Interviewer: The target is a glutaredoxin domain-containing protein from Shewanella, and the binder is a nanobody.

Target sequence: MKEDNVKKIFILCVLFAIYQNWPLFPKKYDQTNEVVLYATDWCGYCEKARVFFDKNNIAYTEFDIEKSAEGRRRYENLGGDSIPLLDINGSIIRGYNERKMAQQLYEKR

Starting nanobody: QVQLVESGGGLVQVGGSLRLSCVVSGSIGDKYWMGWYRQAPGKRREMVADIFSDGSTEYAGSVKGRFTISRDNAKKTSYLQMNNVKPEDTGVYYCRLFSGIMYWGQGTQVTVSS

Structure prediction before any mutation:
């Protein structure tokens, strides 16, 4: 029994170490915020969105819809017709709208 | 006032070729991409081909190797060369321009007959 518990603890430590070193994990400040930005590198309002997220320490995943086929496919499936397009915790925001963006980021309170 | 004018649609026999053109009128910035989408009766509009601001292209799997998208930046025109057409290529073909805002043409009918 003690040896089985040591093996279980060891396995949990290995899984934890893998989790800590997983390169695709987002920043660890708040995992209930899932933010995806669909953008291009030449879009001015997309840059405003990046600045807003950076200024407020909000982790996000960005897809460049011109350079990423997967990002473009996701964008089109969301009915994209302009950029930026934001998926904040499952809520779709079309265009840069700081009030709507902040509302979605705070609603989990 | 950005407008897209498609041309070149019509009737084409199976295995034949057709070239669609889309001319952009109005003022747009230097960064944009153009593309072609199609819609068959009773189906959703689907991407056919895109040509991006850097000149790179992407194709739907169903048309890859048969269709070629190109652009003439001086004329603000995109072309869709459709070769070896099949009955499933029948539909309304829409020109699309993306400059940060999406613009759509009125569409041009392509009908593939056996």
């Amino acid at each position: 029994m003690k040896e089985d518990n040591v093996k279980k603890i060891f396995i949990l430590c290995v899984l934890f170490a893998i989790y800590q070193n997983w390169p695709l994990f987002p920043k660890k400040y708040d995992q209930t915020n899932e933010v995806v930005l669909y953008a291009t590198d030449w879009c001015g309002y997309c840059e405003k969105a990046r600045v807003f997220f950076d200024k407020n320490n909000i982790a996000y995943t960005e897809f460049d819809i011109e350079k990423s086929a997967e990002g473009r496919r996701r964008y089109e499936n969301l009915g994209g017709d302009s950029i930026p397009l934001l998926d904040i915790n499952g809520s779709i925001i079309r265009g840069y709208n700081e009030r709507k963006m902040a509302q979605q980021l705070y609603e989990k309170r | 006032q950005v407008q897209l004018v498609e041309s070149g649609g019509g009737l084409v026999q199976v295995g034949g070729s057709l070239r669609l053109s889309c001319v952009v009128s109005g003022s747009i910035g230097d960064k944009y991409w153009m593309g072609w989408y199609r819609q068959a009766p009773g189906k959703r509009r689907e991407m056919v081909a895109d040509i991006f601001s850097d000149g790179s292209t992407e194709y739907a799997g169903s048309v890859k190797g048969r269709f070629t998208i190109s652009r003439d930046n001086a004329k603000k025109t995109s072309y869709l060369q459709m070769n070896n057409v099949k009955p499933e290529d029948t539909g309304v073909y829409y020109c699309r321009l993306f400059s940060g805002i999406m613009y759509w043409g009125q569409g041009t009918q392509v009908t593939v007959s056996s």

Which site are we discussing?

Designer: It combines the target's helical residues Y45, R72, Y75 and E76 with its loop residues W42, I65, E66 and G80 through I83. Numbering is sequential along each chain, without an antibody scheme. All structures and binding effects here are computed, not measured.

Interviewer: Step one makes E58->K in the binder's CDR2, with R96->L and S99->R in CDR3. What do the original residues touch?

Designer: That is unknown, because the starting nanobody has no reliable placement on the target. The mutations are predicted to be harmful. This more positively charged variant cannot be placed either, so no contact explains the result.

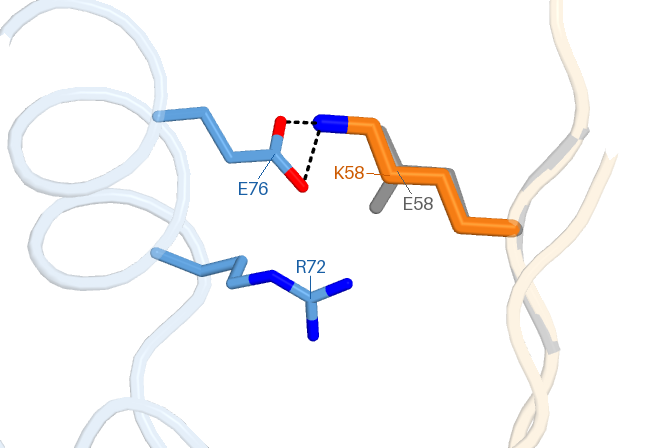
E58->K near target R72 and E76, with the old binder overlaid on the new pose; close-ups show old side chains gray, new ones orange and target residues blue. These views use one predicted model apiece and draw its polar contacts as dashes; the text goes by what most predictions agree on, which may be fewer bonds.

Interviewer: What about F52->Y in CDR2, with R96->Y and F98->W in CDR3?

Designer: Again there are no starting contacts to go on. The calculation disfavors this set. Adding polar groups and bulk through aromatic side chains leaves the pose unresolved, and the original stays.

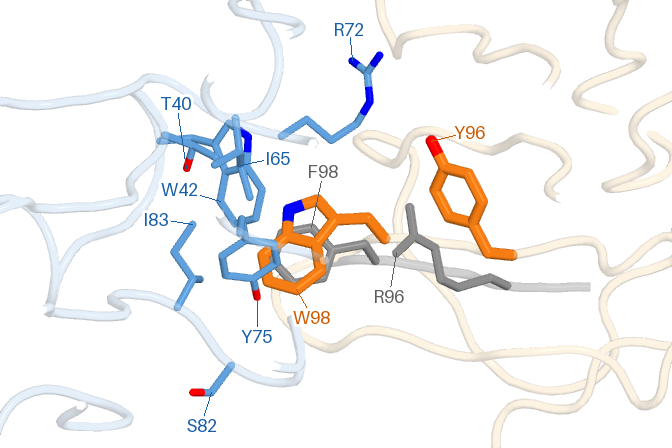
F98->W and R96->Y, with target residues including W42, R72, Y75 and I83.

Interviewer: Step three spans all three loops: W33->F in CDR1, D54->S in CDR2 and S99->D in CDR3.

Designer: Their original contacts are also unknown, and the result is a predicted loss. Shrinking the ring and relocating a negative charge yields no trustworthy pose from which to read a cause.

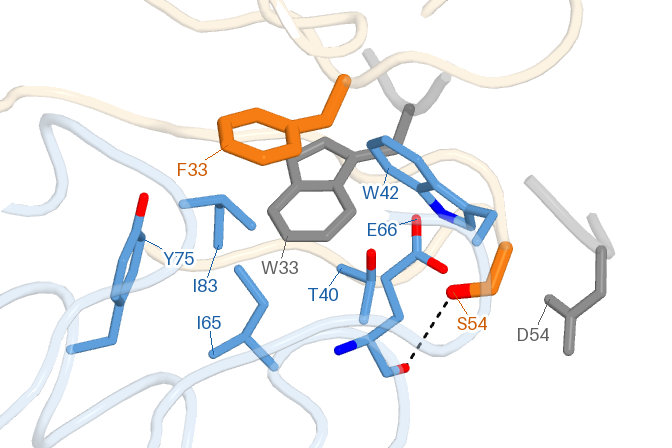
W33->F and D54->S, with target residues including W42, I65 and E66.

Interviewer: Next come D50->T in CDR2 and R96->K, still on the original nanobody.

Designer: With no known contacts to give up, the pair is predicted to be helpful and becomes the best design so far. A pose now emerges, although neither T50 nor K96 touches the target consistently. Removing one charge and reshaping another may act indirectly, but the contacts don't show how.

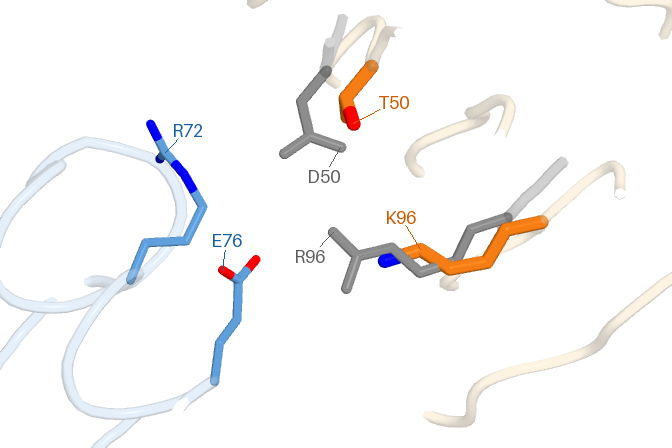
R96->K and D50->T, with target R72 and E76.

Interviewer: From that design, what do F52->Y and F98->L do?

Designer: The binder's F52 rests against target E66 and R72, while F98 lies against the nonpolar W42, I65 and I83. The calculation strongly disfavors the pair. The pose becomes uncertain. An added hydroxyl and a lost ring could each disturb the packing, and this step cannot separate them.

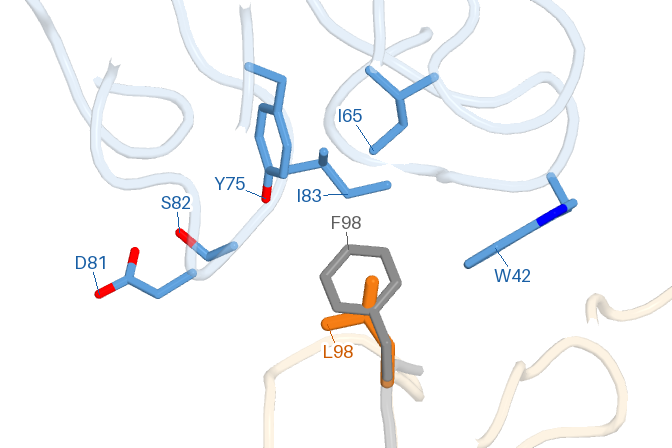
F98->L among target W42, I65 and I83, with the variant overlaid on the earlier pose.

Interviewer: Step six stays within CDR3: K96->R, S99->D and G100->T.

Designer: K96 has no lasting contact, S99 grazes target W42, and G100 forms a backbone-to-backbone hydrogen bond with target I83. This is a predicted gain, and all three carry forward. T100 keeps that bond and adds packing against W42, C43 and I83, while R96 and D99 engage no more than their predecessors. Threonine plausibly fills space that glycine leaves empty, though its contribution isn't isolated.

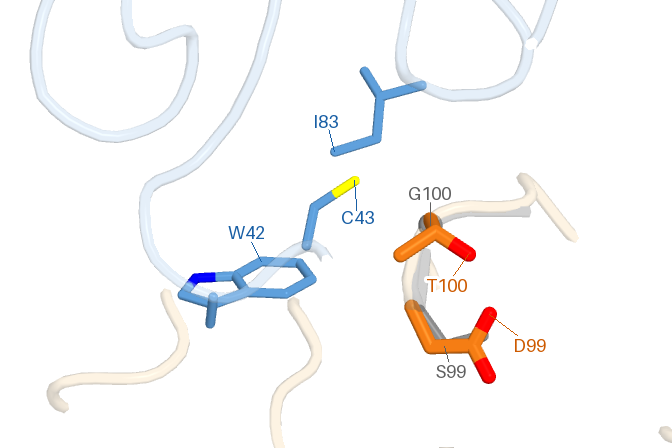
G100->T and S99->D, with target W42, C43 and I83.

Interviewer: Then F52->I, F98->S and T100->W?

Designer: F52 still meets target E66 and R72, F98 covers W42, I65, S82 and I83, and T100 has the contacts just described. A large loss is predicted, with no dependable pose left. Serine offers little to a nonpolar patch, isoleucine lacks a flat ring, and tryptophan may crowd the backbone pairing. Any of these could contribute.

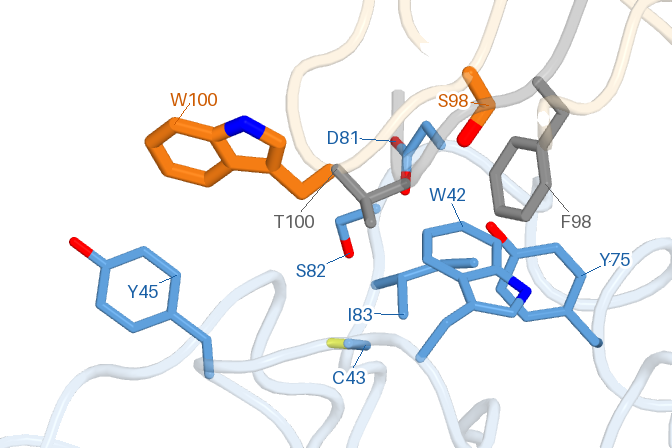
T100->W and F98->S, with target residues including W42, C43, S82 and I83.

Interviewer: Step eight pairs T50->D with S53->A in CDR2.

Designer: T50 makes no regular contact, whereas S53 hydrogen-bonds to target E66 through both backbone and side chain. The pair is predicted to be very harmful. The nanobody can no longer be placed with confidence. Alanine lacks the hydroxyl that suits a carboxylate, which may matter in this setting, but the charge restored at 50 is also a candidate.

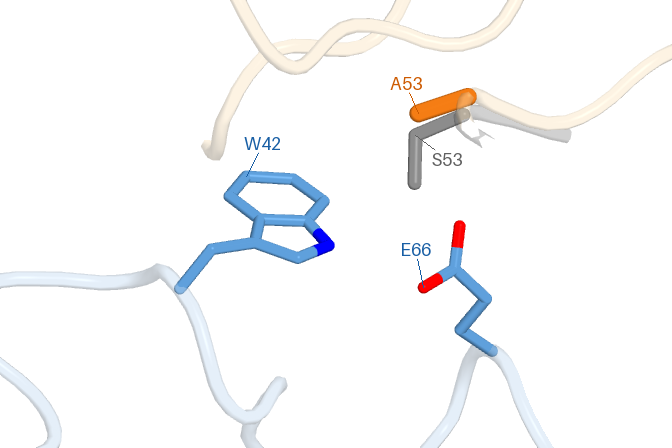
S53->A beside target W42 and E66, with the variant overlaid on the earlier pose.

Interviewer: Suppose S53->A comes with E58->D and F98->L instead.

Designer: Alongside S53's bonds to target E66 and F98's nonpolar packing, this involves E58's salt bridge with target R72. It is heavily disfavored by the calculation. No clear pose remains. Aspartate keeps the charge with less reach, and trimming three contacting side chains together may be too much here.

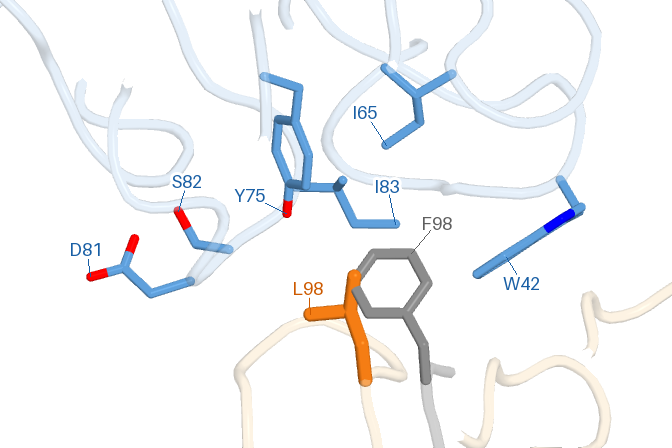
F98->L, with target residues including W42, I65, S82 and I83.

Interviewer: And D54->S with E58->D and F98->L?

Designer: The binder's D54 sits close to target E66, a like charge, while E58 and F98 start with the same contacts as before. The outcome is a large predicted loss. Serine should ease the repulsion, but the pose is unresolved, and any relief apparently fails to offset the other mutations.

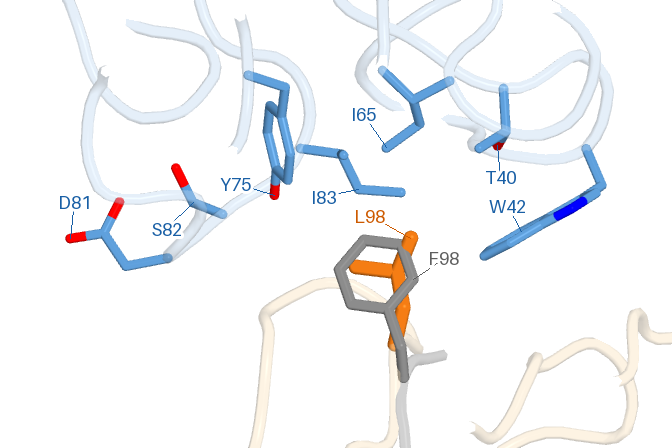
F98->L, with target residues including T40, W42, I65 and I83.

Interviewer: What happens with only E58->D and F98->L?

Designer: They alter the bridge to target R72 and the packing around W42 and I83. This too is predicted to be very harmful, and the pose is again uncertain. The pair therefore suffices for a loss in this background, without mutating 53 or 54, though the share of each is unknown.

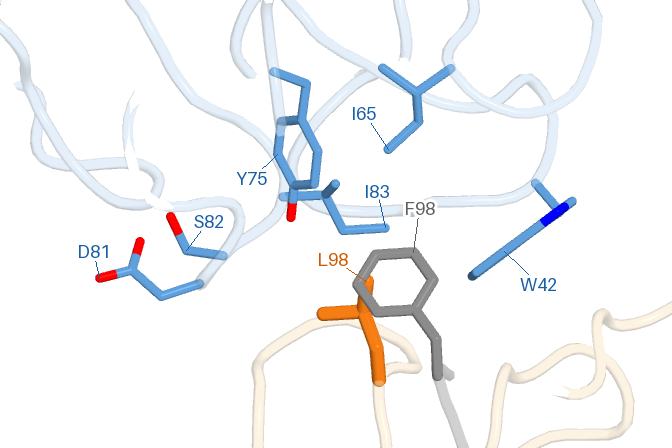
F98->L, with target residues including I65, Y75, S82 and I83.

Interviewer: Step twelve makes S53->I, F98->W and, also in CDR3, I101->V.

Designer: S53 bonds to target E66, F98 occupies the nonpolar patch, and I101 only brushes target D81 and S82. The calculation disfavors these by a wide margin. There is no credible pose to inspect, but the bulkier residues at 53 and 98 may not fit. The best design so far is still the one from step six.

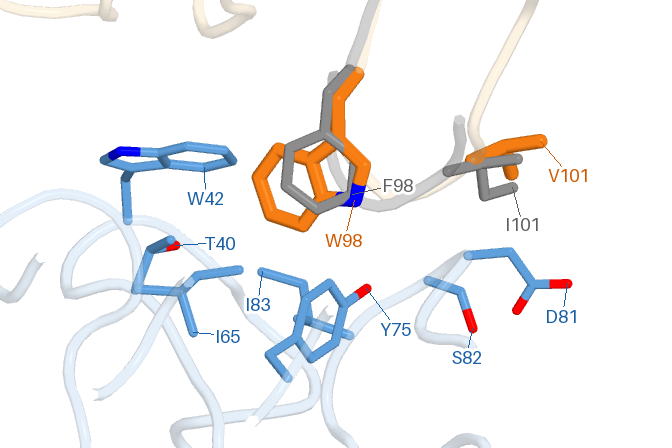
F98->W and I101->V, with target residues including W42, D81, S82 and I83, and the variant overlaid on the earlier pose.

Interviewer: How does T50->D fare with S53->A and F98->L?

Designer: Beforehand, T50 has no steady partner, S53 bonds to target E66, and F98 contacts W42, I65, S82 and I83. The combination is predicted to be helpful and becomes the best design so far. D50 lightly touches R72. A53 keeps the backbone bond to E66 and packs against W42, while L98 contacts S82 and I83. Elsewhere, binder Y37 gains a hydrogen bond to target E76, binder W33 loses one to E66, and T100 loses its packing on W42 and C43.

Only F98->L separates this from step eight, so leucine helps in that background, despite appearing in several losses. Perhaps the smaller side chains permit a shifted fit that needs these mutations together.

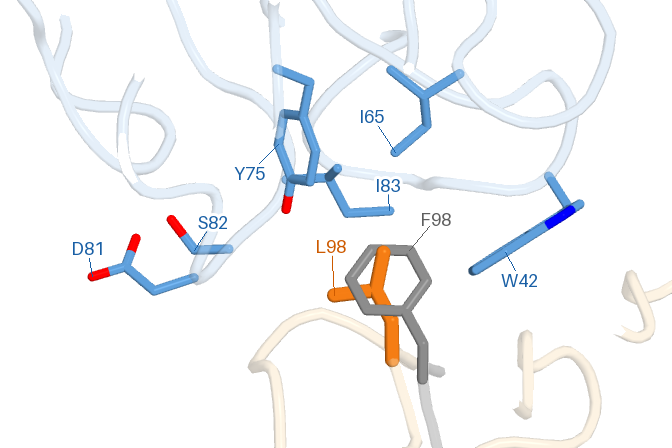
F98->L, with target residues including W42, D81, S82 and I83.

Interviewer: Building on that, what about F52->Y, L98->G and I101->E?

Designer: F52 lies against target E66 and R72, L98 against S82 and I83, and I101 skims D81 and S82. The predicted loss is large, and the placement becomes unreliable. Glycine removes the nonpolar side chain and loosens the loop, while glutamate may be repelled by D81. Tyrosine's own effect remains unclear.

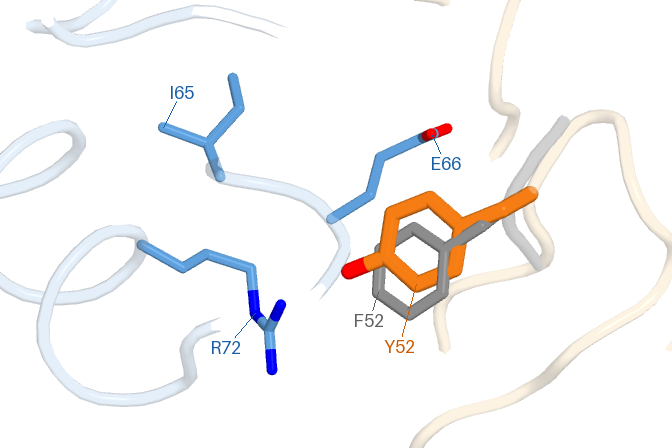
F52->Y near target I65, E66 and R72, with the variant overlaid on the earlier pose.

Interviewer: Next are Y32->F and W33->L in CDR1, with F52->L.

Designer: Y32 makes glancing contact with target W42, W33 packs against I65 and R72, and F52 against E66 and R72. These mutations are strongly disfavored by the calculation. F32 still grazes W42, but both leucines pack only on E66. Binder D50 gains a salt bridge to R72, while binder R96 ends up near that same positive charge. Broad rings probably suit arginine's flat end better than leucines do.

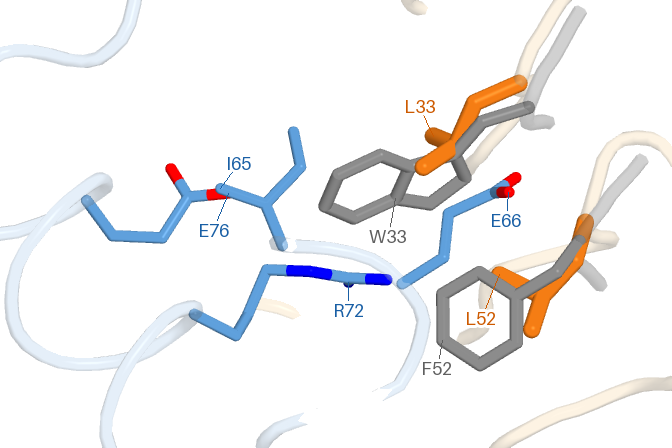
W33->L and F52->L, with target I65, E66, R72 and E76.

Interviewer: Step sixteen makes D30->S in CDR1, E58->D, and M102->V in CDR3.

Designer: D30 has no consistent contact, E58 bridges to target R72, and M102 packs on target D81 while pairing with its backbone. The calculation favors this set, and it is kept. S30 remains unengaged, D58 retains the salt bridge, and V102 preserves both interactions with D81. Binder R96 gains a hydrogen bond to the backbone of target G80, while Y37 loses its bond to E76. Valine may steady the extended backbone, but no single mutation can be credited. Aspartate at 58 can evidently reach R72 in this setting.

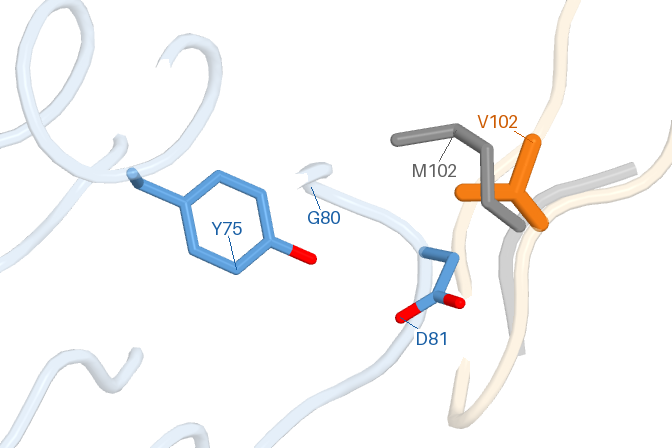
M102->V, with target Y75, G80 and D81.

Interviewer: Which design comes out best overall?

Designer: That last one, a large predicted gain over the start, although confidence in its interface is only moderate. It carries D30->S, S53->A, E58->D, F98->L, S99->D, G100->T and M102->V, with positions 50 and 96 back at their original residues.

Final nanobody: QVQLVESGGGLVQVGGSLRLSCVVSGSIGSKYWMGWYRQAPGKRREMVADIFADGSTDYAGSVKGRFTISRDNAKKTSYLQMNNVKPEDTGVYYCRLLDTIVYWGQGTQVTVSS

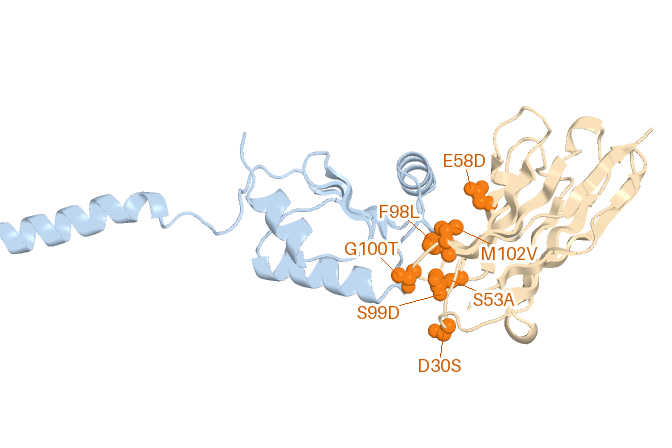
The whole final complex, with the target pale blue, the binder pale orange and side chains that differ from the start as orange spheres.

Interviewer: So what does this target want from a binder?

Designer: The predictions favor aromatic rings at binder positions 33 and 52, both against target R72 and reaching I65 and E66 respectively. They favor an acidic residue at 58 to bridge to R72, and arginine at 96 to bridge to E76 and bond with G80's backbone. Binder K31 and a small A53 pack on target W42, with A53's backbone bonding to E66.

In CDR3, the favored arrangement puts leucine at 98 against target S82 and I83, while compact T100 and V102 pair their backbones with I83 and D81. Leucine is favored only in company with D50 and A53, so those choices are best judged together.

The predictions argue against combinations that replace the rings at 33 and 52 with aliphatic side chains, put glycine, serine or tryptophan at 98, add bulk at 53 or 100, or bring an acid close to target D81. Each warning comes from grouped mutations, so it is firmer for the combination than for any single residue.